Biochemist: The target is a phosphotransferase system EIIB component type 2/3 domain-containing protein from Erysipelotrichaceae.

Target sequence: MKKIILLCIHGMSAHLIAQKLQEALPETEIISMGIEQLAINDEISQILLAPQIRYCENELKNTYPNILIQVISMDNYASMDVMGIIEECKI

Starting binder: GLSKEEILEIYHKRLLEIMEEVVDKLDEEFKESDEKVKEVERIFAKEGEIAFQKIMSALSNDLLNEKVFEEIIKEFLSKAEKKVEKLRQ

The two are predicted to dock like this:
Amino acid sequence: MKKIILLCIHGMSAHLIAQKLQEALPETEIISMGIEQLAINDEISQILLAPQIRYCENELKNTYPNILIQVISMDNYASMDVMGIIEECKI
Amino acid sequence: GLSKEEILEIYHKRLLEIMEEVVDKLDEEFKESDEKVKEVERIFAKEGEIAFQKIMSALSNDLLNEKVFEEIIKEFLSKAEKKVEKLRQ
Repeated sequence: MKKIILLCIHGMSAHLIAQKLQEALPETEIISMGIEQLAINDEISQILLAPQIRYCENELKNTYPNILIQVISMDNYASMDVMGIIEECKI
Repeated sequence: GLSKEEILEIYHKRLLEIMEEVVDKLDEEFKESDEKVKEVERIFAKEGEIAFQKIMSALSNDLLNEKVFEEIIKEFLSKAEKKVEKLRQ
């Protein structure tokens, strides 16, 4: 089963977006998590970064070279455009 | 009328648009230092999340309106700018 982390600083907007993503992707596990609580296991295939923490992108790619790391665009994240996020991040 | 979910999405978008406009200007101001740009973005991410939580709480208690939103934004920007001012020293 595919498991995807939606990573944010820590807050409710990421939780709401994760809920919407989960509803659109019933065969995928969507987990929202704060950057300071990041926990990776073998099941994690992808990490989506909220645009507010885009400064973390390069460090995360270096730390987890086998995990697909993608920053969600501000337009899609701000509008909570779940289908836009799925297309942009090739989920 | 709009559902609470629709109202929250509207205010979420407004908050992030305000944040991005300010952050873009500060990123340009500090563009010579990757470390300061990262710190600006980290400061705004943390303070913006606090602001969003206040918006959610106000909406949940049926207290959210334009005046309350403006007060939340003023507090958010004030707190973030105080922290950014340390980077200018």

Structural biologist: Every structure and outcome here is a computed prediction, with no laboratory measurement behind it.

Biochemist: Take Glu5Tyr with Leu8Gln, in the binder's first helix. Glu5 forms a salt bridge with target Lys20, and Leu8 grazes target Leu16. Do these swaps damage the interface?

Structural biologist: Yes, predicted binding suffers. Gln8 still grazes the leucine, but Tyr5 finds no lasting partner. Losing the charge pair is the likely cost, and the starting binder remains our working design.

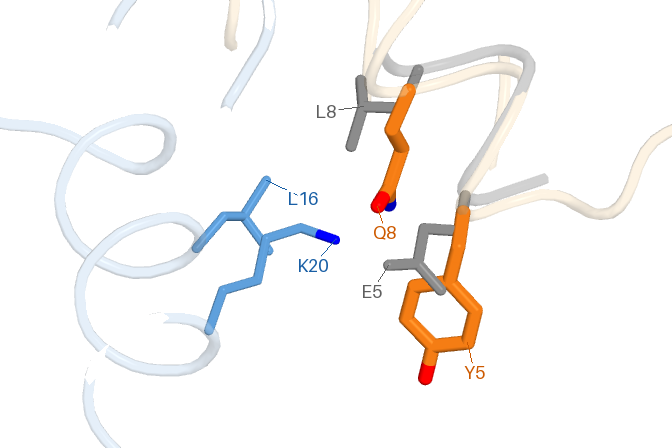
Glu5Tyr and Leu8Gln near target Leu16 and Lys20, with old side chains gray, new ones orange and target residues blue. These views use one predicted model apiece and draw its polar contacts as dashes; the text goes by what most predictions agree on, which may be fewer bonds.

Biochemist: Binder Leu16 rests against target Met74, Tyr77 and Ala78, and Met56, in the second helix, against target Met12. Is Leu16His with Met56Gly neutral?

Structural biologist: No, it's predicted to be very detrimental, and the binder has no reliable placement. Both swaps remove hydrophobic packing, and glycine can destabilize a helix, so either could be responsible.

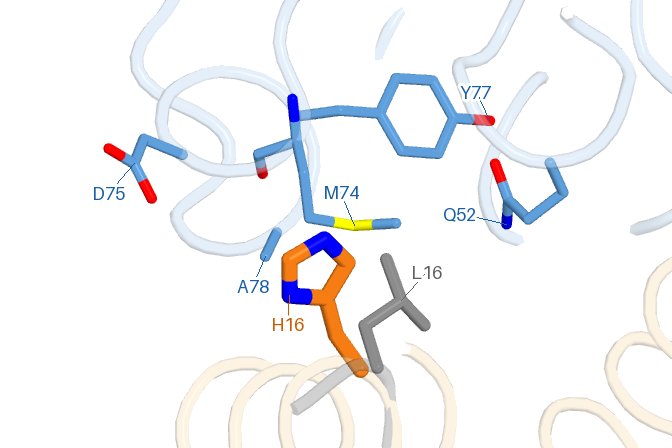
Leu16His, laid onto the earlier design's pose, near target Met74, Tyr77 and Ala78.

Biochemist: Would Glu5Trp with Lys46Leu raise or lower binding? Glu5 pairs with target Lys20, and Lys46, in the second helix, leans on target Ile9.

Structural biologist: Lower it sharply, by the prediction. Leu46 keeps the Ile9 contact, while Trp5 settles against target Leu16. That packing apparently can't replace the salt bridge, though Leu46 may share the blame.

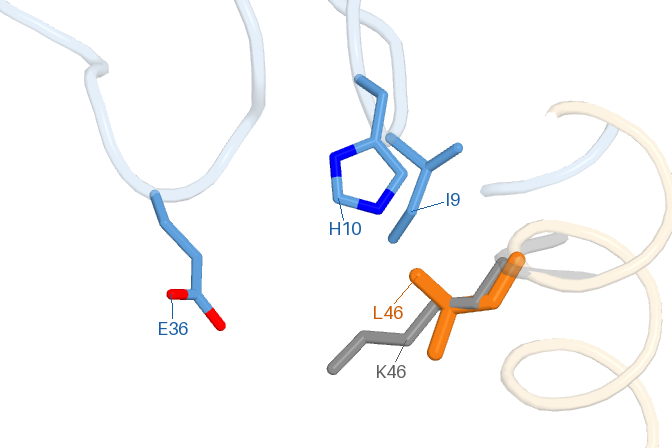
Lys46Leu beside target Ile9, His10 and Glu36.

Biochemist: Lys38 and Arg42, in the second helix, both lie against target Tyr55. Does Lys38Arg with Arg42Lys hurt?

Structural biologist: Yes, modelled binding weakens. Both new residues still touch Tyr55. Elsewhere, binder Phe52 leaves target Leu16 and binder Leu16 reaches target Gln52, but the contacts offer no clear explanation.

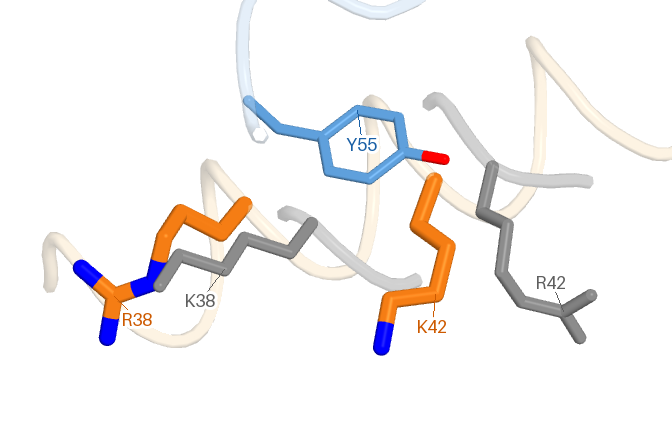
Lys38Arg and Arg42Lys around target Tyr55.

Biochemist: Glu20, in the first helix, touches target Met74, and Glu49, in the second, touches target Ile9 and His10. Is Glu20Phe with Glu49Ser a neutral change?

Structural biologist: No, it's predicted to be beneficial, and this variant becomes the working design. Phe20 spreads across target Pro51, Gln52, Arg54 and Met74, while Ser49 only brushes its neighbors. The ring probably suits that patch better than a carboxylate, though the swaps aren't tested separately.

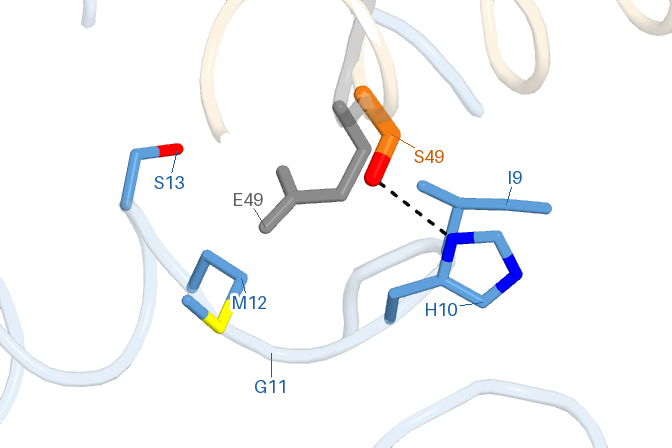
Glu49Ser beside the target stretch from Ile9 to Ser13.

Biochemist: Which way does Arg42Trp with Gln53Arg move binding? In the second helix, Arg42 contacts target Tyr55, and Gln53 contacts target Met12.

Structural biologist: Far down, in the prediction. Trp42 touches both Tyr55 and Ile9, and Arg53 stays on Met12. The contacts don't explain the drop, and having more of them is no guarantee of improvement.

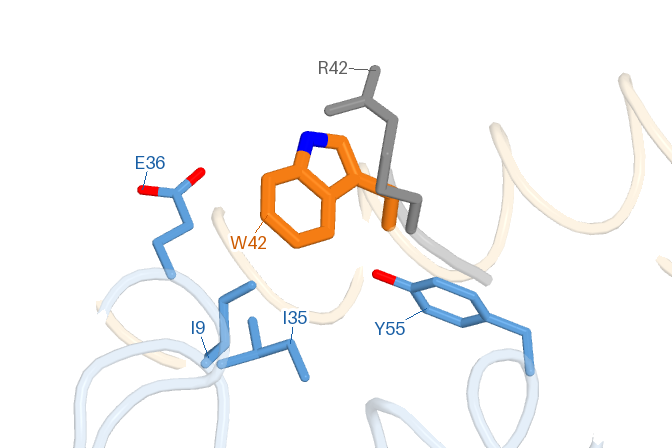
Arg42Trp among target Ile9, Ile35, Glu36 and Tyr55.

Biochemist: Does Glu5Ile with Phe20Trp do damage? Glu5 has its bridge to target Lys20, and Phe20 covers the patch around target Pro51 and Met74.

Structural biologist: Yes, binding is expected to suffer. Ile5 merely skims target Leu16, Trp20 retains only Met74, and binder Asp24 loses a salt bridge to target Arg54. Both lost charge pairing and a poorer ring fit could contribute.

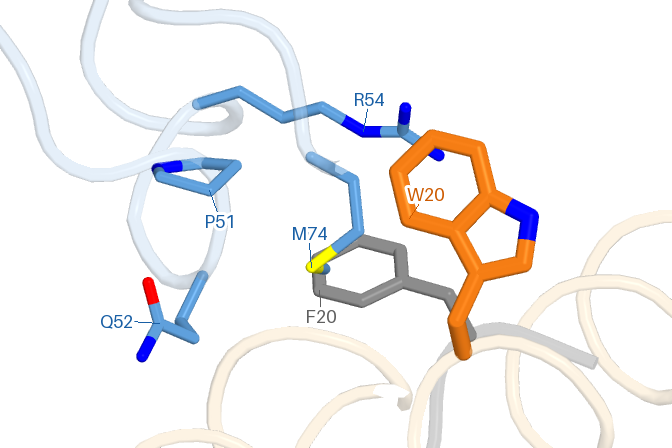
Phe20Trp near target Pro51, Gln52, Arg54 and Met74.

Biochemist: Binder Leu16 now sits on target Tyr77 and Ala78, and Lys46 only grazes target Ile9. Is Leu16Ala with Lys46Gln neutral?

Structural biologist: No, the predicted effect is detrimental. Ala16 reaches only Ala78, and Gln46 lightly touches target Ile9 and His10. Alanine may simply leave too much space unfilled.

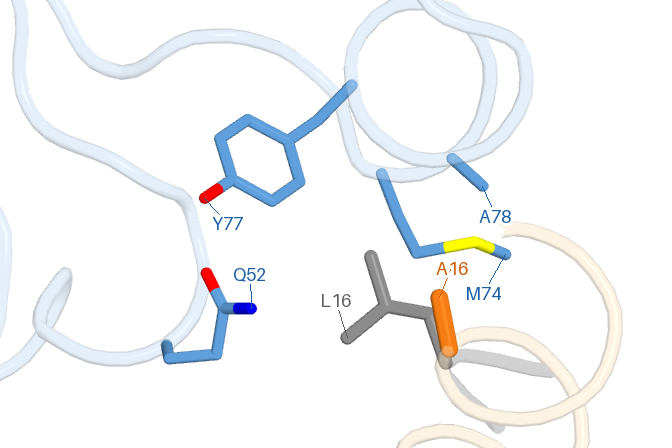
Leu16Ala near target Met74, Tyr77 and Ala78.

Biochemist: His12, in the first helix, nestles among target Ser13, Tyr77, Ala78 and Met80, hydrogen bonding to the Ala78 backbone. Ala45, in the second, touches target Gln52. Would His12Phe with Ala45Tyr raise or lower binding?

Structural biologist: It's predicted to lower it greatly, leaving no trustworthy arrangement of the complex. Phenylalanine can't make histidine's hydrogen bond, and tyrosine may not fit where alanine does.

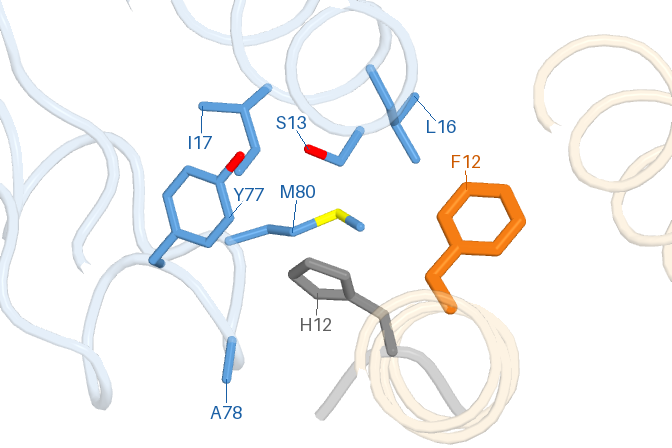
His12Phe near target Ser13, Tyr77, Ala78 and Met80.

Biochemist: In the first helix, Met19 contacts target Gln52, and Asp24 pairs with target Arg54. Does Met19Thr with Asp24Ile harm the interface?

Structural biologist: Yes, computed binding declines. Neither replacement holds a steady contact. Threonine is probably too short, and isoleucine has no charge to offer the arginine.

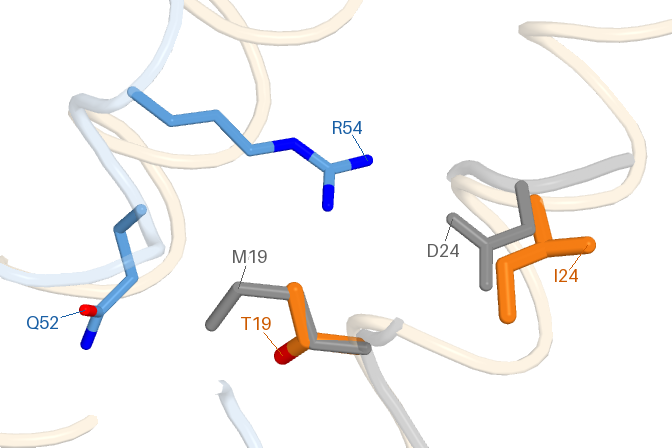
Met19Thr and Asp24Ile near target Gln52 and Arg54.

Biochemist: Is Glu41Asp with Phe52Met neutral? In the second helix, Glu41 lies against target Arg54 and Tyr55 and forms a salt bridge with the arginine. Phe52 covers target Met12, Ser13 and Leu16.

Structural biologist: Yes, roughly neutral in the prediction, so the working design stays. Asp41 keeps the salt bridge and the Tyr55 contact, while Met52 has no steady partner. Binder Glu5 and Glu9 pick up target Leu16, perhaps compensating.

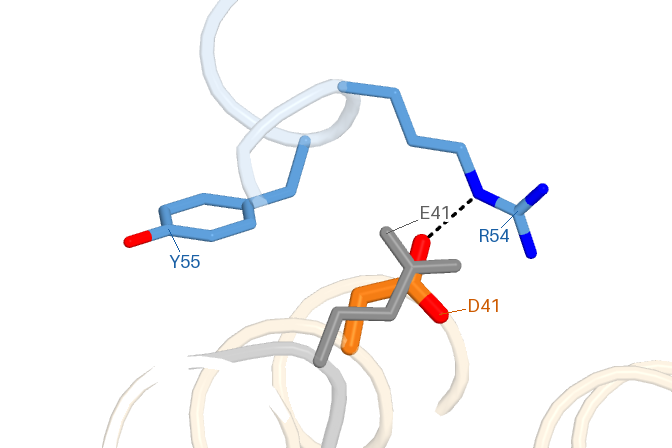
Glu41Asp beside target Arg54 and Tyr55.

Biochemist: Asp27, in the first helix, also pairs with target Arg54, like Glu41. Would Asp27Glu with Glu41Asn strengthen or weaken binding?

Structural biologist: Weaken it considerably, as modelled. Glu27 keeps its bridge, but Asn41 touches only target Tyr55, which binder Arg42 now leaves. Since similarly sized aspartate is tolerated at 41, the missing charge is the likely problem.

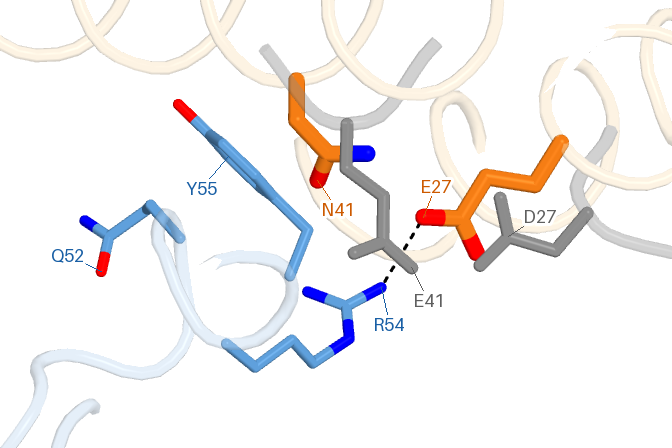
Asp27Glu and Glu41Asn around target Gln52, Arg54 and Tyr55.

Biochemist: Lys46 brushes target Ile9, and Ser49 brushes Ile9 and His10. Does Lys46Glu with Ser49Glu damage the interface?

Structural biologist: No, predicted binding benefits, and this becomes the working design. Glu46 packs against His10 and hydrogen bonds to it. Glu49 contacts target Ile9, His10 and Met12, and hydrogen bonds to the Met12 and Ser13 backbone and the Ser13 side chain. Such phosphate-handling loops often welcome negative groups. The starting Glu49 lacks these bonds, so its surroundings probably matter too.

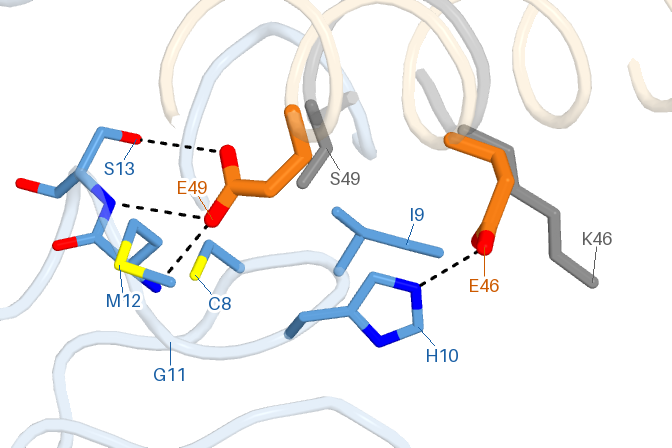
Lys46Glu and Ser49Glu along the target stretch from Cys8 to Ser13.

Biochemist: Glu9, in the first helix, touches target Met80 and pairs with target Lys20. Phe20 still spans target Pro51, Gln52, Arg54 and Met74. Is Glu9Gln with Phe20Met neutral?

Structural biologist: No, it's expected to be detrimental. Gln9 keeps only Met80, Met20 keeps only Met74, and binder His12 lets go of target Ala78. Losing either the charge or the ring's breadth could account for it.

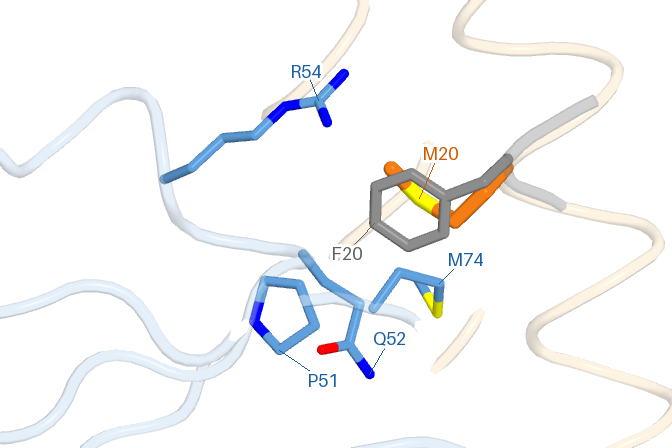
Phe20Met near target Pro51, Gln52, Arg54 and Met74.

Biochemist: Would Phe20Trp with Ala45Gly raise or lower binding? Phe20 has those same partners, and Ala45 sits against target Ile9 and Gln52.

Structural biologist: The prediction is much lower. Trp20 keeps all but Gln52, and Gly45 hardly reaches the target. Binder Met19 also loses Gln52, and Glu49 loses Ile9 and its bond to the Met12 backbone. A bulkier ring and a more flexible helix may both disturb the fit.

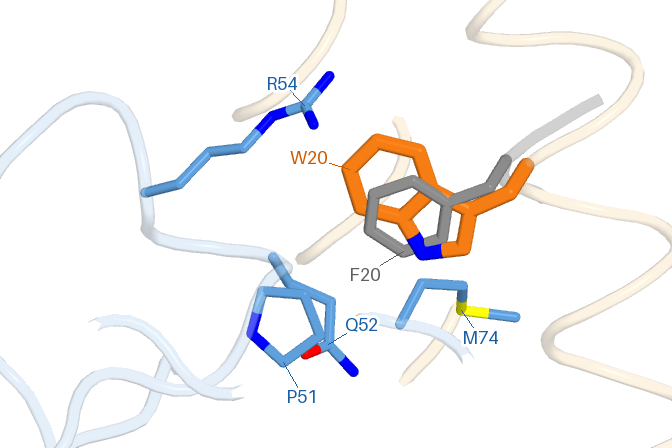
Phe20Trp against target Pro51, Gln52, Arg54 and Met74.

Biochemist: Binder Leu16 contacts target Tyr77 and Ala78, while Glu75, in the third helix, has no steady contact. Does Leu16Asn with Glu75Lys hurt?

Structural biologist: No, predicted binding holds about level, and the working design is unchanged. Asn16 keeps Ala78 and hydrogen bonds to target Gln52, which may offset losing Tyr77. Lys75 makes no lasting contact either.

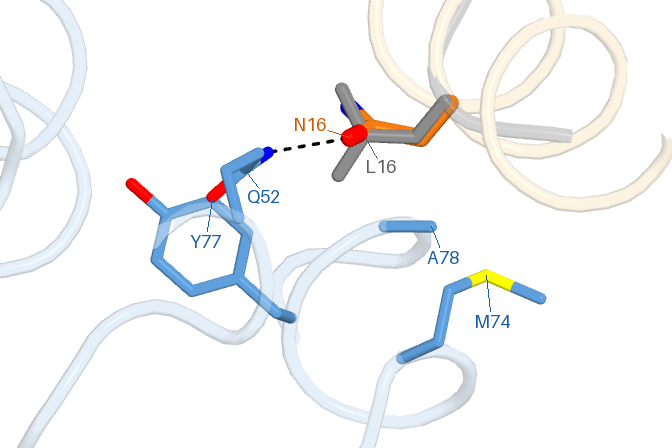
Leu16Asn among target Gln52, Met74, Tyr77 and Ala78.

Biochemist: Is Ala45Ile with Glu49Leu neutral? Ala45 meets target Ile9 and Gln52, and Glu49 hydrogen bonds to target Met12 and Ser13.

Structural biologist: No, it's predicted to be severely detrimental, with no dependable docking position. Leucine's side chain can't accept those hydrogen bonds, and branched isoleucine may crowd a close approach.

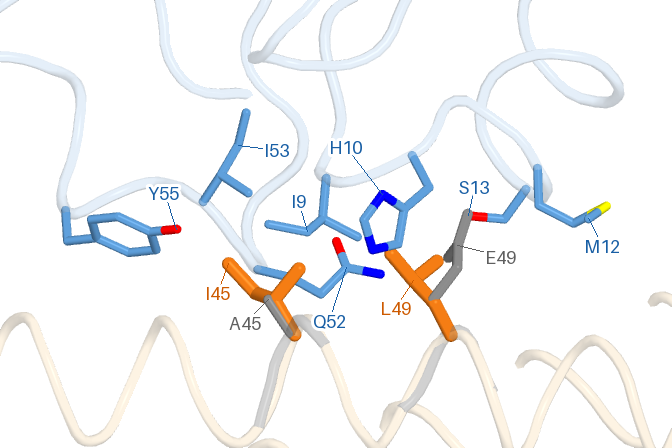
Ala45Ile and Glu49Leu, laid onto the earlier design's pose, near target Ile9, Met12, Ser13 and Gln52.

Biochemist: Lys13, in the first helix, touches target Ala78, and Asp24 pairs with target Arg54. Would Lys13Arg with Asp24Arg raise or lower binding?

Structural biologist: Lower it substantially, according to the prediction. Arg13 keeps Ala78, but Arg24 has no steady partner. Reversing the charge probably turns attraction to Arg54 into repulsion.

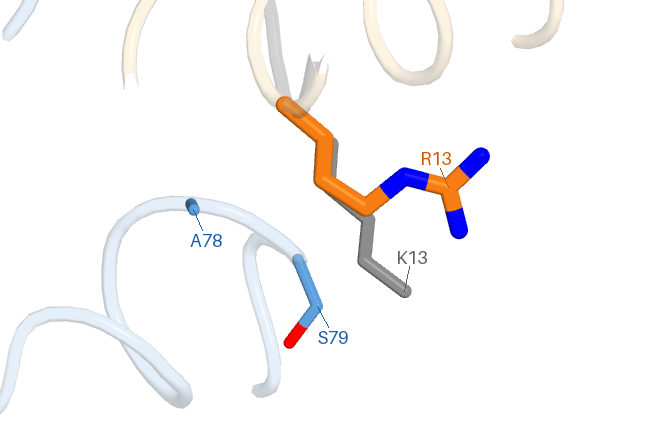
Lys13Arg near target Ala78 and Ser79.

Biochemist: Which design comes out best overall?

Structural biologist: The one carrying Glu20Phe and Lys46Glu, with Glu49 restored. Its modelled interface is confident, and it is predicted to bind better than the starting binder.

Final sequence: GLSKEEILEIYHKRLLEIMFEVVDKLDEEFKESDEKVKEVERIFAEEGEIAFQKIMSALSNDLLNEKVFEEIIKEFLSKAEKKVEKLRQ

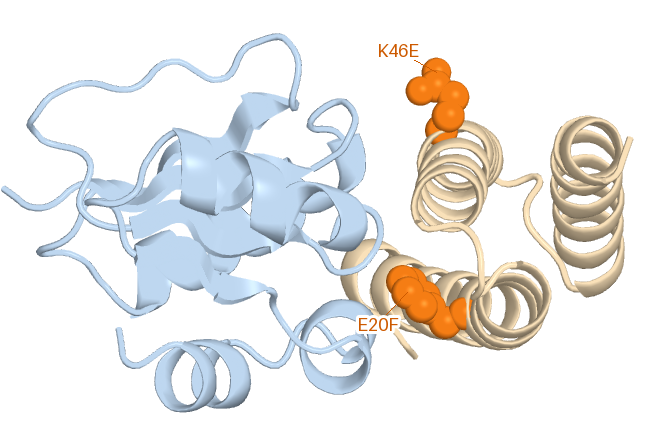
The final complex, with the target pale blue, the binder pale orange and side chains that differ from the start as orange spheres.

Biochemist: So what does this target want from a binder?

Structural biologist: The predictions favor acidic side chains in three places: binder positions 5 and 9 facing target Lys20, positions 24, 27 and 41 around target Arg54, and positions 46 and 49 at the target's His10 to Ser13 stretch.

They also favor phenylalanine at 20, histidine at 12 for the target's Ala78 backbone, methionine at 19, alanine at 45, and Lys38 and Arg42 against target Tyr55. Position 16 takes leucine or a hydrogen-bonding asparagine, and 52 seems to tolerate methionine.

Because the swaps come in pairs, each preference is an inference. Still, the predictions argue against removing or reversing those negative charges, putting tryptophan or methionine at 20, and placing either glycine or a bulky side chain at 45.